The target is LOB domain-containing protein 5 from Arabidopsis thaliana: MEPLGNRRPCSVCITKNRNCPRFCEYAEYFPYELQSQYESANELFGTPNIITMMQHAPEEKKQMLATSIIMEGNAWTEDPISGGFGMIQKLMWKIMLHKAYLRELQEKIKEEKEKKPASSLY

The starting design is a 69-residue minibinder: NIEERIERILERADELEEKVEVLIEIPRNSPGSSIKELGVQFWPYLFFMQAELEIIEEDIEEVEEELSQ

Predicted complex (target, then binder):
Amino acid sequence: MEPLGNRRPCSVCITKNRNCPRFCEYAEYFPYELQSQYESANELFGTPNIITMMQHAPEEKKQMLATSIIMEGNAWTEDPISGGFGMIQKLMWKIMLHKAYLRELQEKIKEEKEKKPASSLY
Amino acid sequence: NIEERIERILERADELEEKVEVLIEIPRNSPGSSIKELGVQFWPYLFFMQAELEIIEEDIEEVEEELSQ
């Protein structure tokens, strides 16, 4: 077990050049071990924007947001053309697929109602 | 009833699609901005739109469960 108070500063505190408090709210999400990946995210978003996004996210969504921030920053380092724009296209594609599926369900329900009317309609 | 629930989900999906379409058009209407700068501007909206899509997906799963009974 490692003593408290000697852990390396989290990536947010390193970037801000400040002491990392014992119970830093960012240490869980952007630990020192992710520093190189955080640097890519910092280049993309800027640490002030990262802080704002984290503060406004619901607590149960914070880990998913932090992971997405790291992944998006690294995606833009790897592919500067399609990074966040690719996510927009993916959202559009998923929405269109779900709408097509729901319309198919509507047609199936309509067909089943025509087979079982409250009164006979031959 | 199930038909009304499906229609409500479709309306929410249409509303979400309109929001995403606005984001698709911004690069074409913002000459001089890099794709990277636009990605930073859009990221908070993308995160919350993904959350909205997840809610839609959960509602679709509930419809599927009801239809399988």
């Amino acid at each position: 077990m490692e003593p408290l108070g000697n852990r390396r500063p989290c990536s947010v505190c390193i970037t801000k050049n400040r002491n990392c408090p014992r119970f830093c709210e960012y240490a869980e999400y952007f630990p020192y071990e992710l520093q190189s990946q955080y640097e890519s995210a910092n280049e993309l978003f800027g640490t002030p924007n990262i802080i704002t996004m984290m503060q406004h996210a619901p607590e149960e969504k914070k880990q998913m947001l932090a992971t997405s921030i790291i992944m998006e920053g690294n995606a833009w380092t790897e592919d500067p053309i399609s990074g966040g724009f690719g996510m927009i296209q993916k959202l559009m594609w998923k929405i269109m697929l779900h709408k097509a599926y729901l319309r198919e369900l509507q047609e199936k329900i309509k067909e089943e109602k025509e087979k079982k009317p409250a009164s006979s309609l031959y | 009833n199930i038909e009304e629930r499906i229609e409500r989900i479709l309306e929410r999906a249409d509303e979400l699609e309109e929001k995403v379409e606005v984001l698709i058009e911004i690069p074409r209407n913002s000459p001089g901005s890099s794709i990277k700068e636009l990605g930073v501007q859009f990221w908070p909206y993308l995160f919350f739109m993904q959350a909205e899509l997840e809610i839609i997906e959960e509602d679709i799963e509930e419809v599927e469960e009801e239809l399988s009974q």

The binder's two helices lie along a helical stretch of the target from M87 to K113, where hydrophobic residues are interspersed with basic and polar ones. Helix 2 also reaches target L44, F45, E72 and W76. All structures and binding effects described here are model predictions, and experiments might show something different.

## Mutant 1: L16V, E17F, M49V

Binder L16 touches target I95, M49 grazes target L91, and E17 contacts target M92 while pairing with K99. The mutant is a probable predicted loss and is dropped. F17 meets target M92, I95 and M96, which may not compensate for the missing salt bridge.

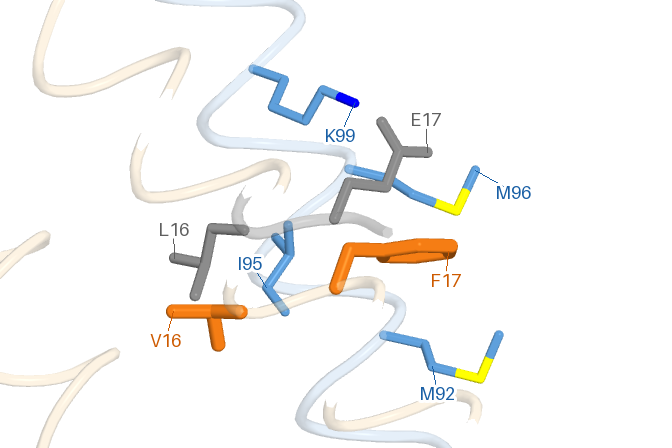
E17F and L16V (old side chains gray, new orange) with target M92, I95, M96 and K99 (blue). Throughout, dashed lines are the polar contacts of just the one model drawn; the discussion ignores those that don't recur across predictions.

## Mutant 2: I6F, E57S

Binder I6 rests against target L102 and Q106, and E57 hydrogen-bonds to target H98. The pair is predicted to be harmless but is not kept. F6 adds target L105 and I109 and S57 retains the bond, but nearby binder E3 and E7 lose contacts, perhaps offsetting the extra packing.

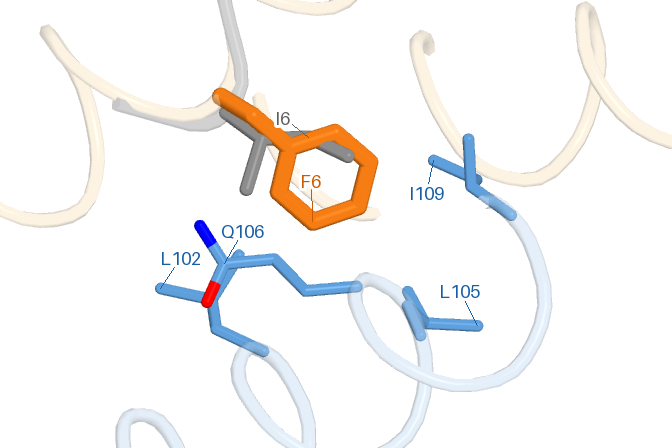
I6F with target L102, L105, Q106 and I109.

## Mutant 3: L10Q, D14Q, F47Y

Binder L10 sits among target K99, L102, R103 and Q106, D14 pairs with K99, and F47 touches target L65. Predicted binding is essentially unchanged, and the starting design stays. Y47 loses steady contact, while Q10 and Q14 hydrogen-bond to target Q106 and K99, respectively, suggesting that this patch accepts polar partners.

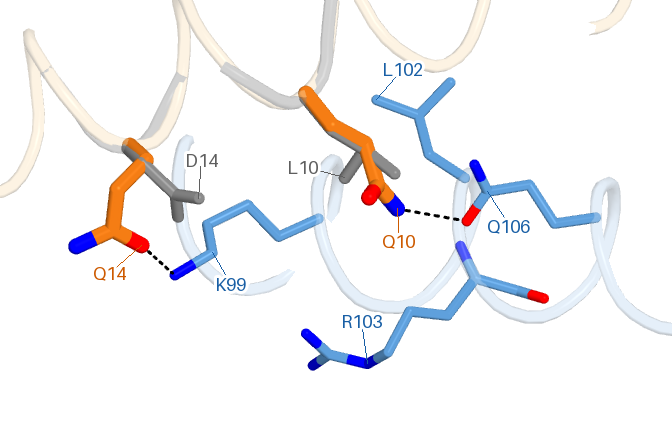
L10Q and D14Q with target K99, L102, R103 and Q106.

## Mutant 4: L10F, E17D, G39W

Binder L10 and E17 both engage target K99, while G39 brushes target W76. The combination is computed to be neutral and is set aside. F10 keeps most of leucine's contacts, and D17 preserves the salt bridge. W39 spreads across target E72, W76 and M87, so a larger footprint need not improve a design.

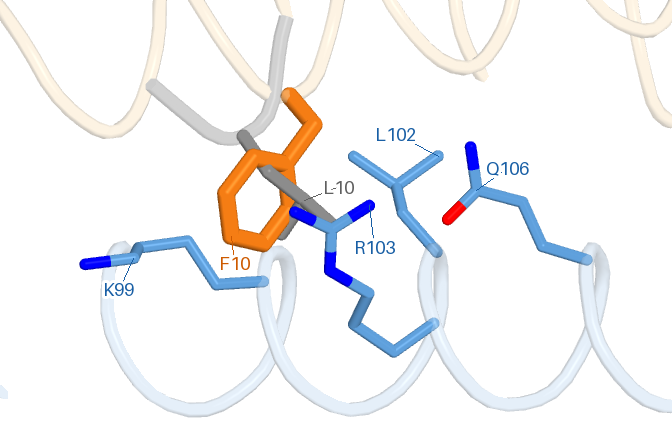
L10F with target K99, L102, R103 and Q106.

## Mutant 5: E3D, E7H, P44M, I60M

Binder E3, E7 and P44 contact target K113, Q106 and M53, respectively, and I60 lies against target H98, Y101 and L102. These mutations are expected to make little difference and are not retained. D3 and M60 largely preserve the old roles, which may explain this, while H7 loses a hydrogen bond and M44 adds packing.

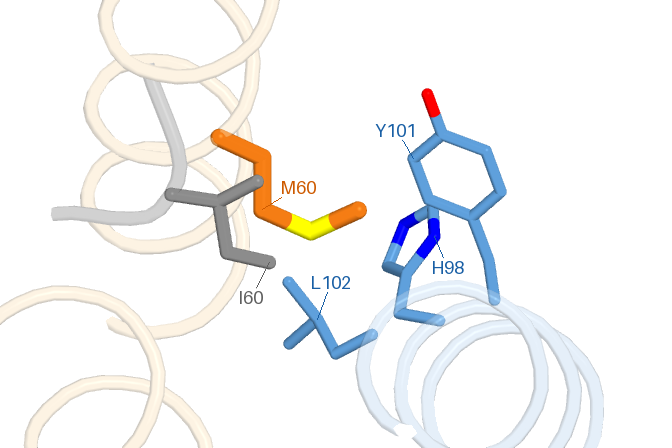
I60M with target H98, Y101 and L102.

## Mutant 6: P27K, E52Q, E65R

None of the three original binder residues contacts the target steadily. The mutant is a predicted gain and becomes the best design so far. The pose shifts, and K27 in helix 1 pairs with target E72 while lying against G84, F85 and I88. Q52 and R65 make no steady contact, so K27 is the likeliest contributor, although the more positive net charge could also matter.

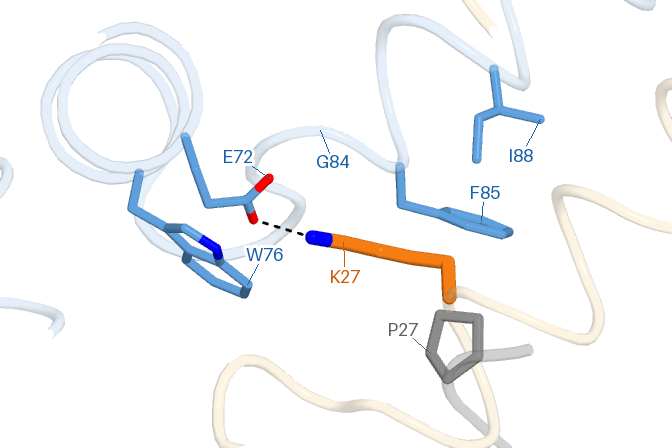
P27K with target E72, W76, G84, F85 and I88.

## Mutant 7: Q50M, L53Y

In helix 2, binder Q50 grazes target M87 and L91, and L53 touches target L91 and K94. The pair is predicted to be neutral and is not adopted. M50 settles against target M87, and Y53 adds target I95 and a hydrogen bond to H98. Binder E57 loses its own bond to that histidine, so the changes may cancel.

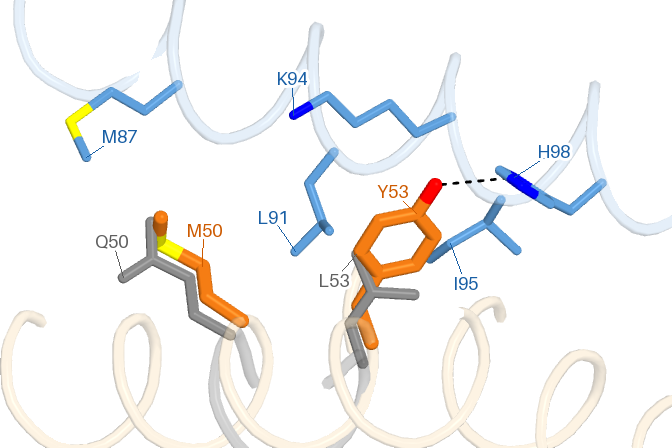
L53Y and Q50M with target M87, L91, K94, I95 and H98.

## Mutant 8: R5Q, F42L, W43M, L53F

Binder R5 has no steady partner, F42 touches target I88, W43 lodges among target S68, M71, E72, G84 and M87, and L53 meets target L91 and K94. Computed binding hardly changes, so the sixth mutant stands. F53 adds target I95 and H98, possibly balancing the disengagement of L42 and the loss of tryptophan's hydrogen bond to target E72.

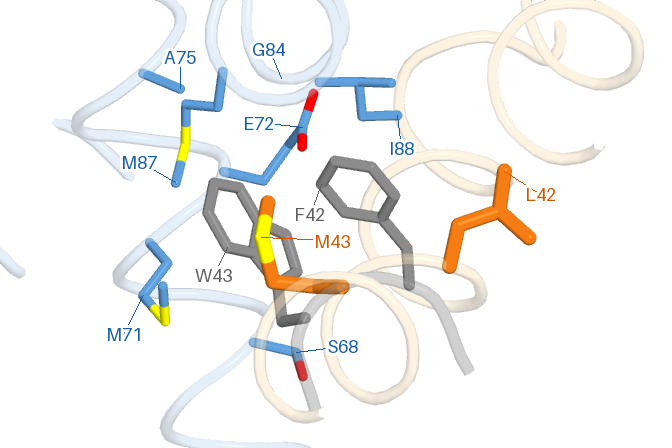
W43M and F42L with target S68, M71, E72, M87 and I88.

## Mutant 9: K36P, W43M, F47L, L53F

Binder K36 currently lacks a steady partner, F47 touches target M71, and W43 and L53 sit as just described. This set is computed to be favorable, and all four mutations are carried forward. P36 nestles against target L44, F45 and W76, L47 keeps target M71, and M43 and F53 repeat their contacts from the eighth mutant. That comparison points to K36P, F47L or the retention of binder F42 and R5. Proline's compact, nonpolar ring plausibly suits this hydrophobic patch.

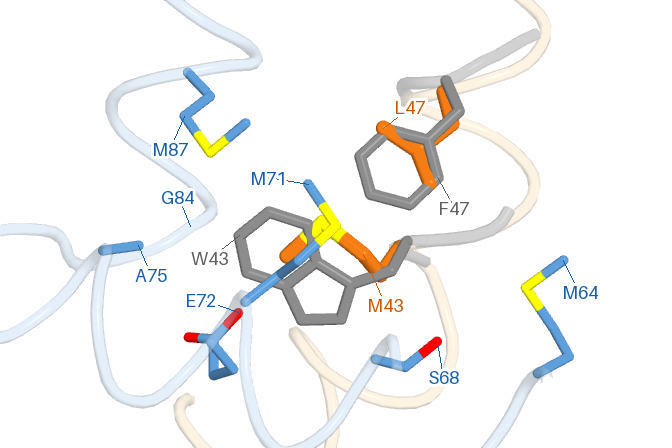
W43M and F47L with target M64, S68, M71, E72 and M87.

## Mutant 10: P36K, G39S, F53L

Binder P36 occupies that patch, G39 skims target E72 and F85, and F53 spans target L91, K94, I95 and H98. The result is a large predicted loss, and the mutant is discarded. S39 touches target W76, but K36 lacks the contact with target F45 and L53 falls short of target I95 and H98. Poorer packing at either reverted position could be responsible.

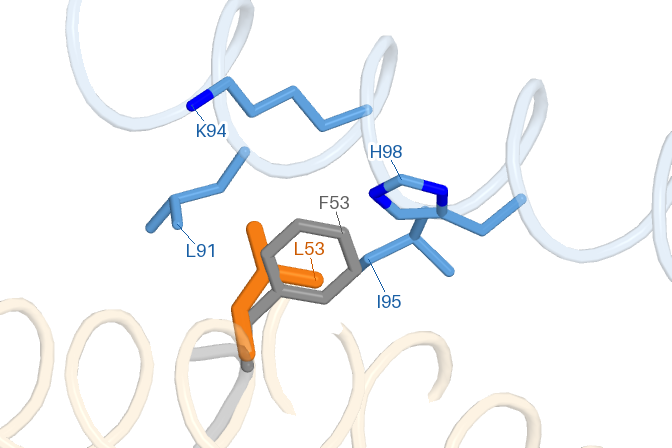
F53L with target L91, K94, I95 and H98.

## Mutant 11: E21I, V40F, F53Q

Binder E21 touches target M92, V40 fits among target F45, S68, I69 and E72, and F53 reaches from target L91 to H98. The mutations are expected to hurt greatly and are rejected. I21 keeps its partner, but F40 loses all steady contact, perhaps because it is too bulky. Q53 reaches the same residues as phenylalanine, though its amide may suit the hydrophobic ones poorly.

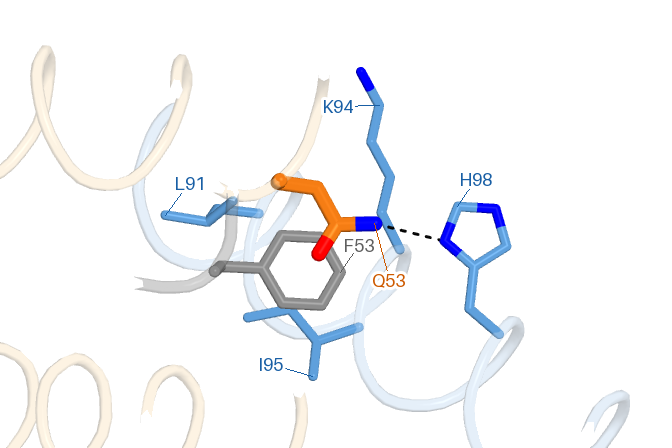
F53Q with target L91, K94, I95 and H98.

## Mutant 12: E7Y, E37M

Binder E7 hydrogen-bonds to target Q106, and E37 brushes target F45. The pair is predicted to be harmful and is dropped. Y7 loses the bond, but earlier mutants tolerated that. A likelier cause is that M37 engages target L44 and E72 while binder P36 leaves its hydrophobic patch.

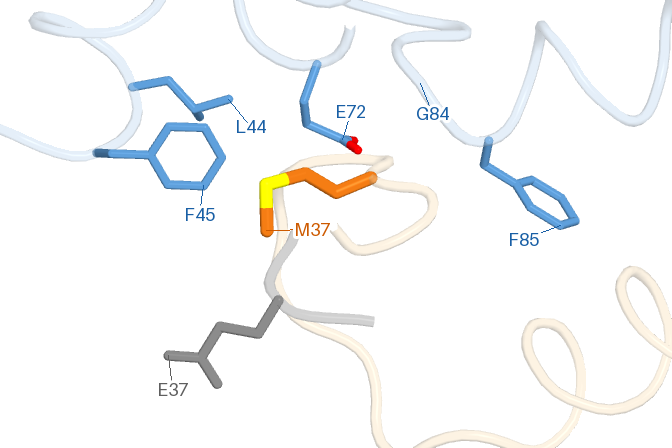
E37M with target L44, F45, E72, G84 and F85.

## Mutant 13: I35L, M49P

Binder I35 leans on target W76 and F85, and M49 lightly contacts target L91. This mutant is computed to be unfavorable, leaving the ninth in place. P49 touches target L91, but L35 disengages and binder P36 loses target L44 and F45. Altered branching at position 35 or strain from a mid-helix proline could explain the result.

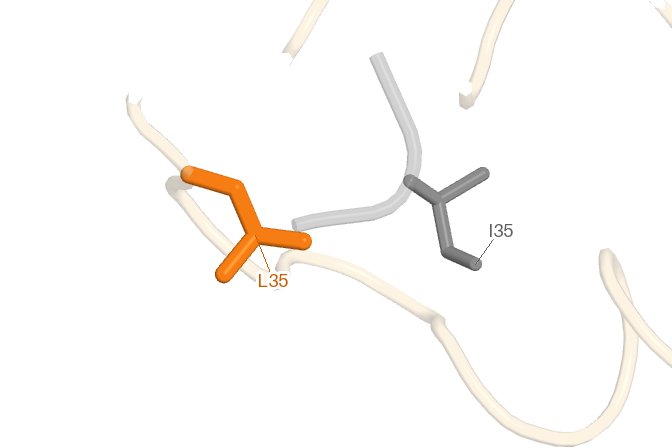
I35L, with no target residue close enough to be drawn.

## Mutant 14: E21Q, G32S

Binder E21 lies against target M92, while G32 has no steady partner. The pair is predicted to be helpful and is kept. Q21 only grazes target M92, S32 makes no steady contact, and binder K27 gains target S82. These small differences do not readily explain the gain.

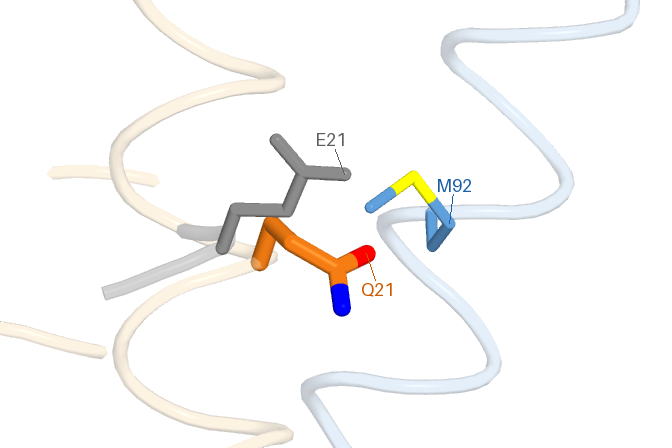
E21Q with target M92.

## What the predictions favor

The best design overall is the fourteenth mutant: NIEERIERILERADELEEKVQVLIEIKRNSPSSSIPELGVQFMPYLLFMQAQFEIIEEDIEEVERELSQ

It carries E21Q, P27K, G32S, K36P, W43M, F47L, E52Q, L53F and E65R, and represents a large predicted gain over the start, with a confidently modelled interface.

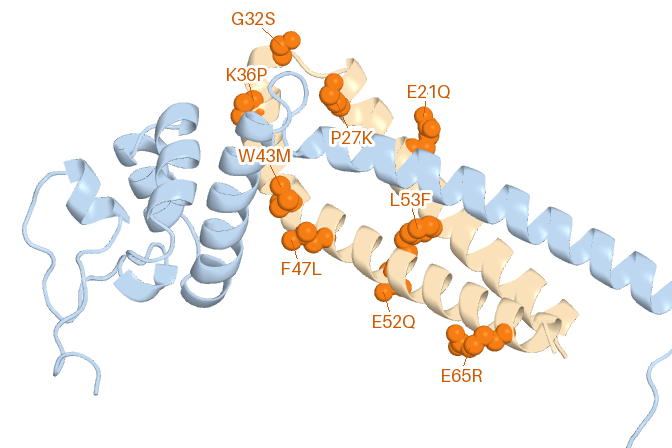
The final complex, with the target pale blue, the binder pale orange and side chains that differ from the start as orange spheres.

The predictions favor a hydrophobic stripe on binder helix 1, including I6, L16, V20, L23 and I24, running along target L102, I95, M92 and I88. Acidic residues at binder positions 3 and 17 complement target K113 and K99, while positions 10 and 14 tolerate glutamine. Lysine appears to suit position 27, where it rests on target S82 and F85 without its earlier salt bridge.

On binder helix 2, the favored arrangement places compact nonpolar residues, I35, P36 and V40, against the target surface around L44, F45 and W76. Binder M43 and L47 cover target M71, a phenylalanine at position 53 spans target L91 to H98, and binder I60, E64 and L67 extend the interface to target Y101 and L105. Because the mutations came in groups, their individual contributions remain inferences. With that caveat, the predictions argue against displacing binder P36, placing a bulky ring at position 40, making position 53 smaller or replacing it with an amide, and putting proline in the middle of helix 2.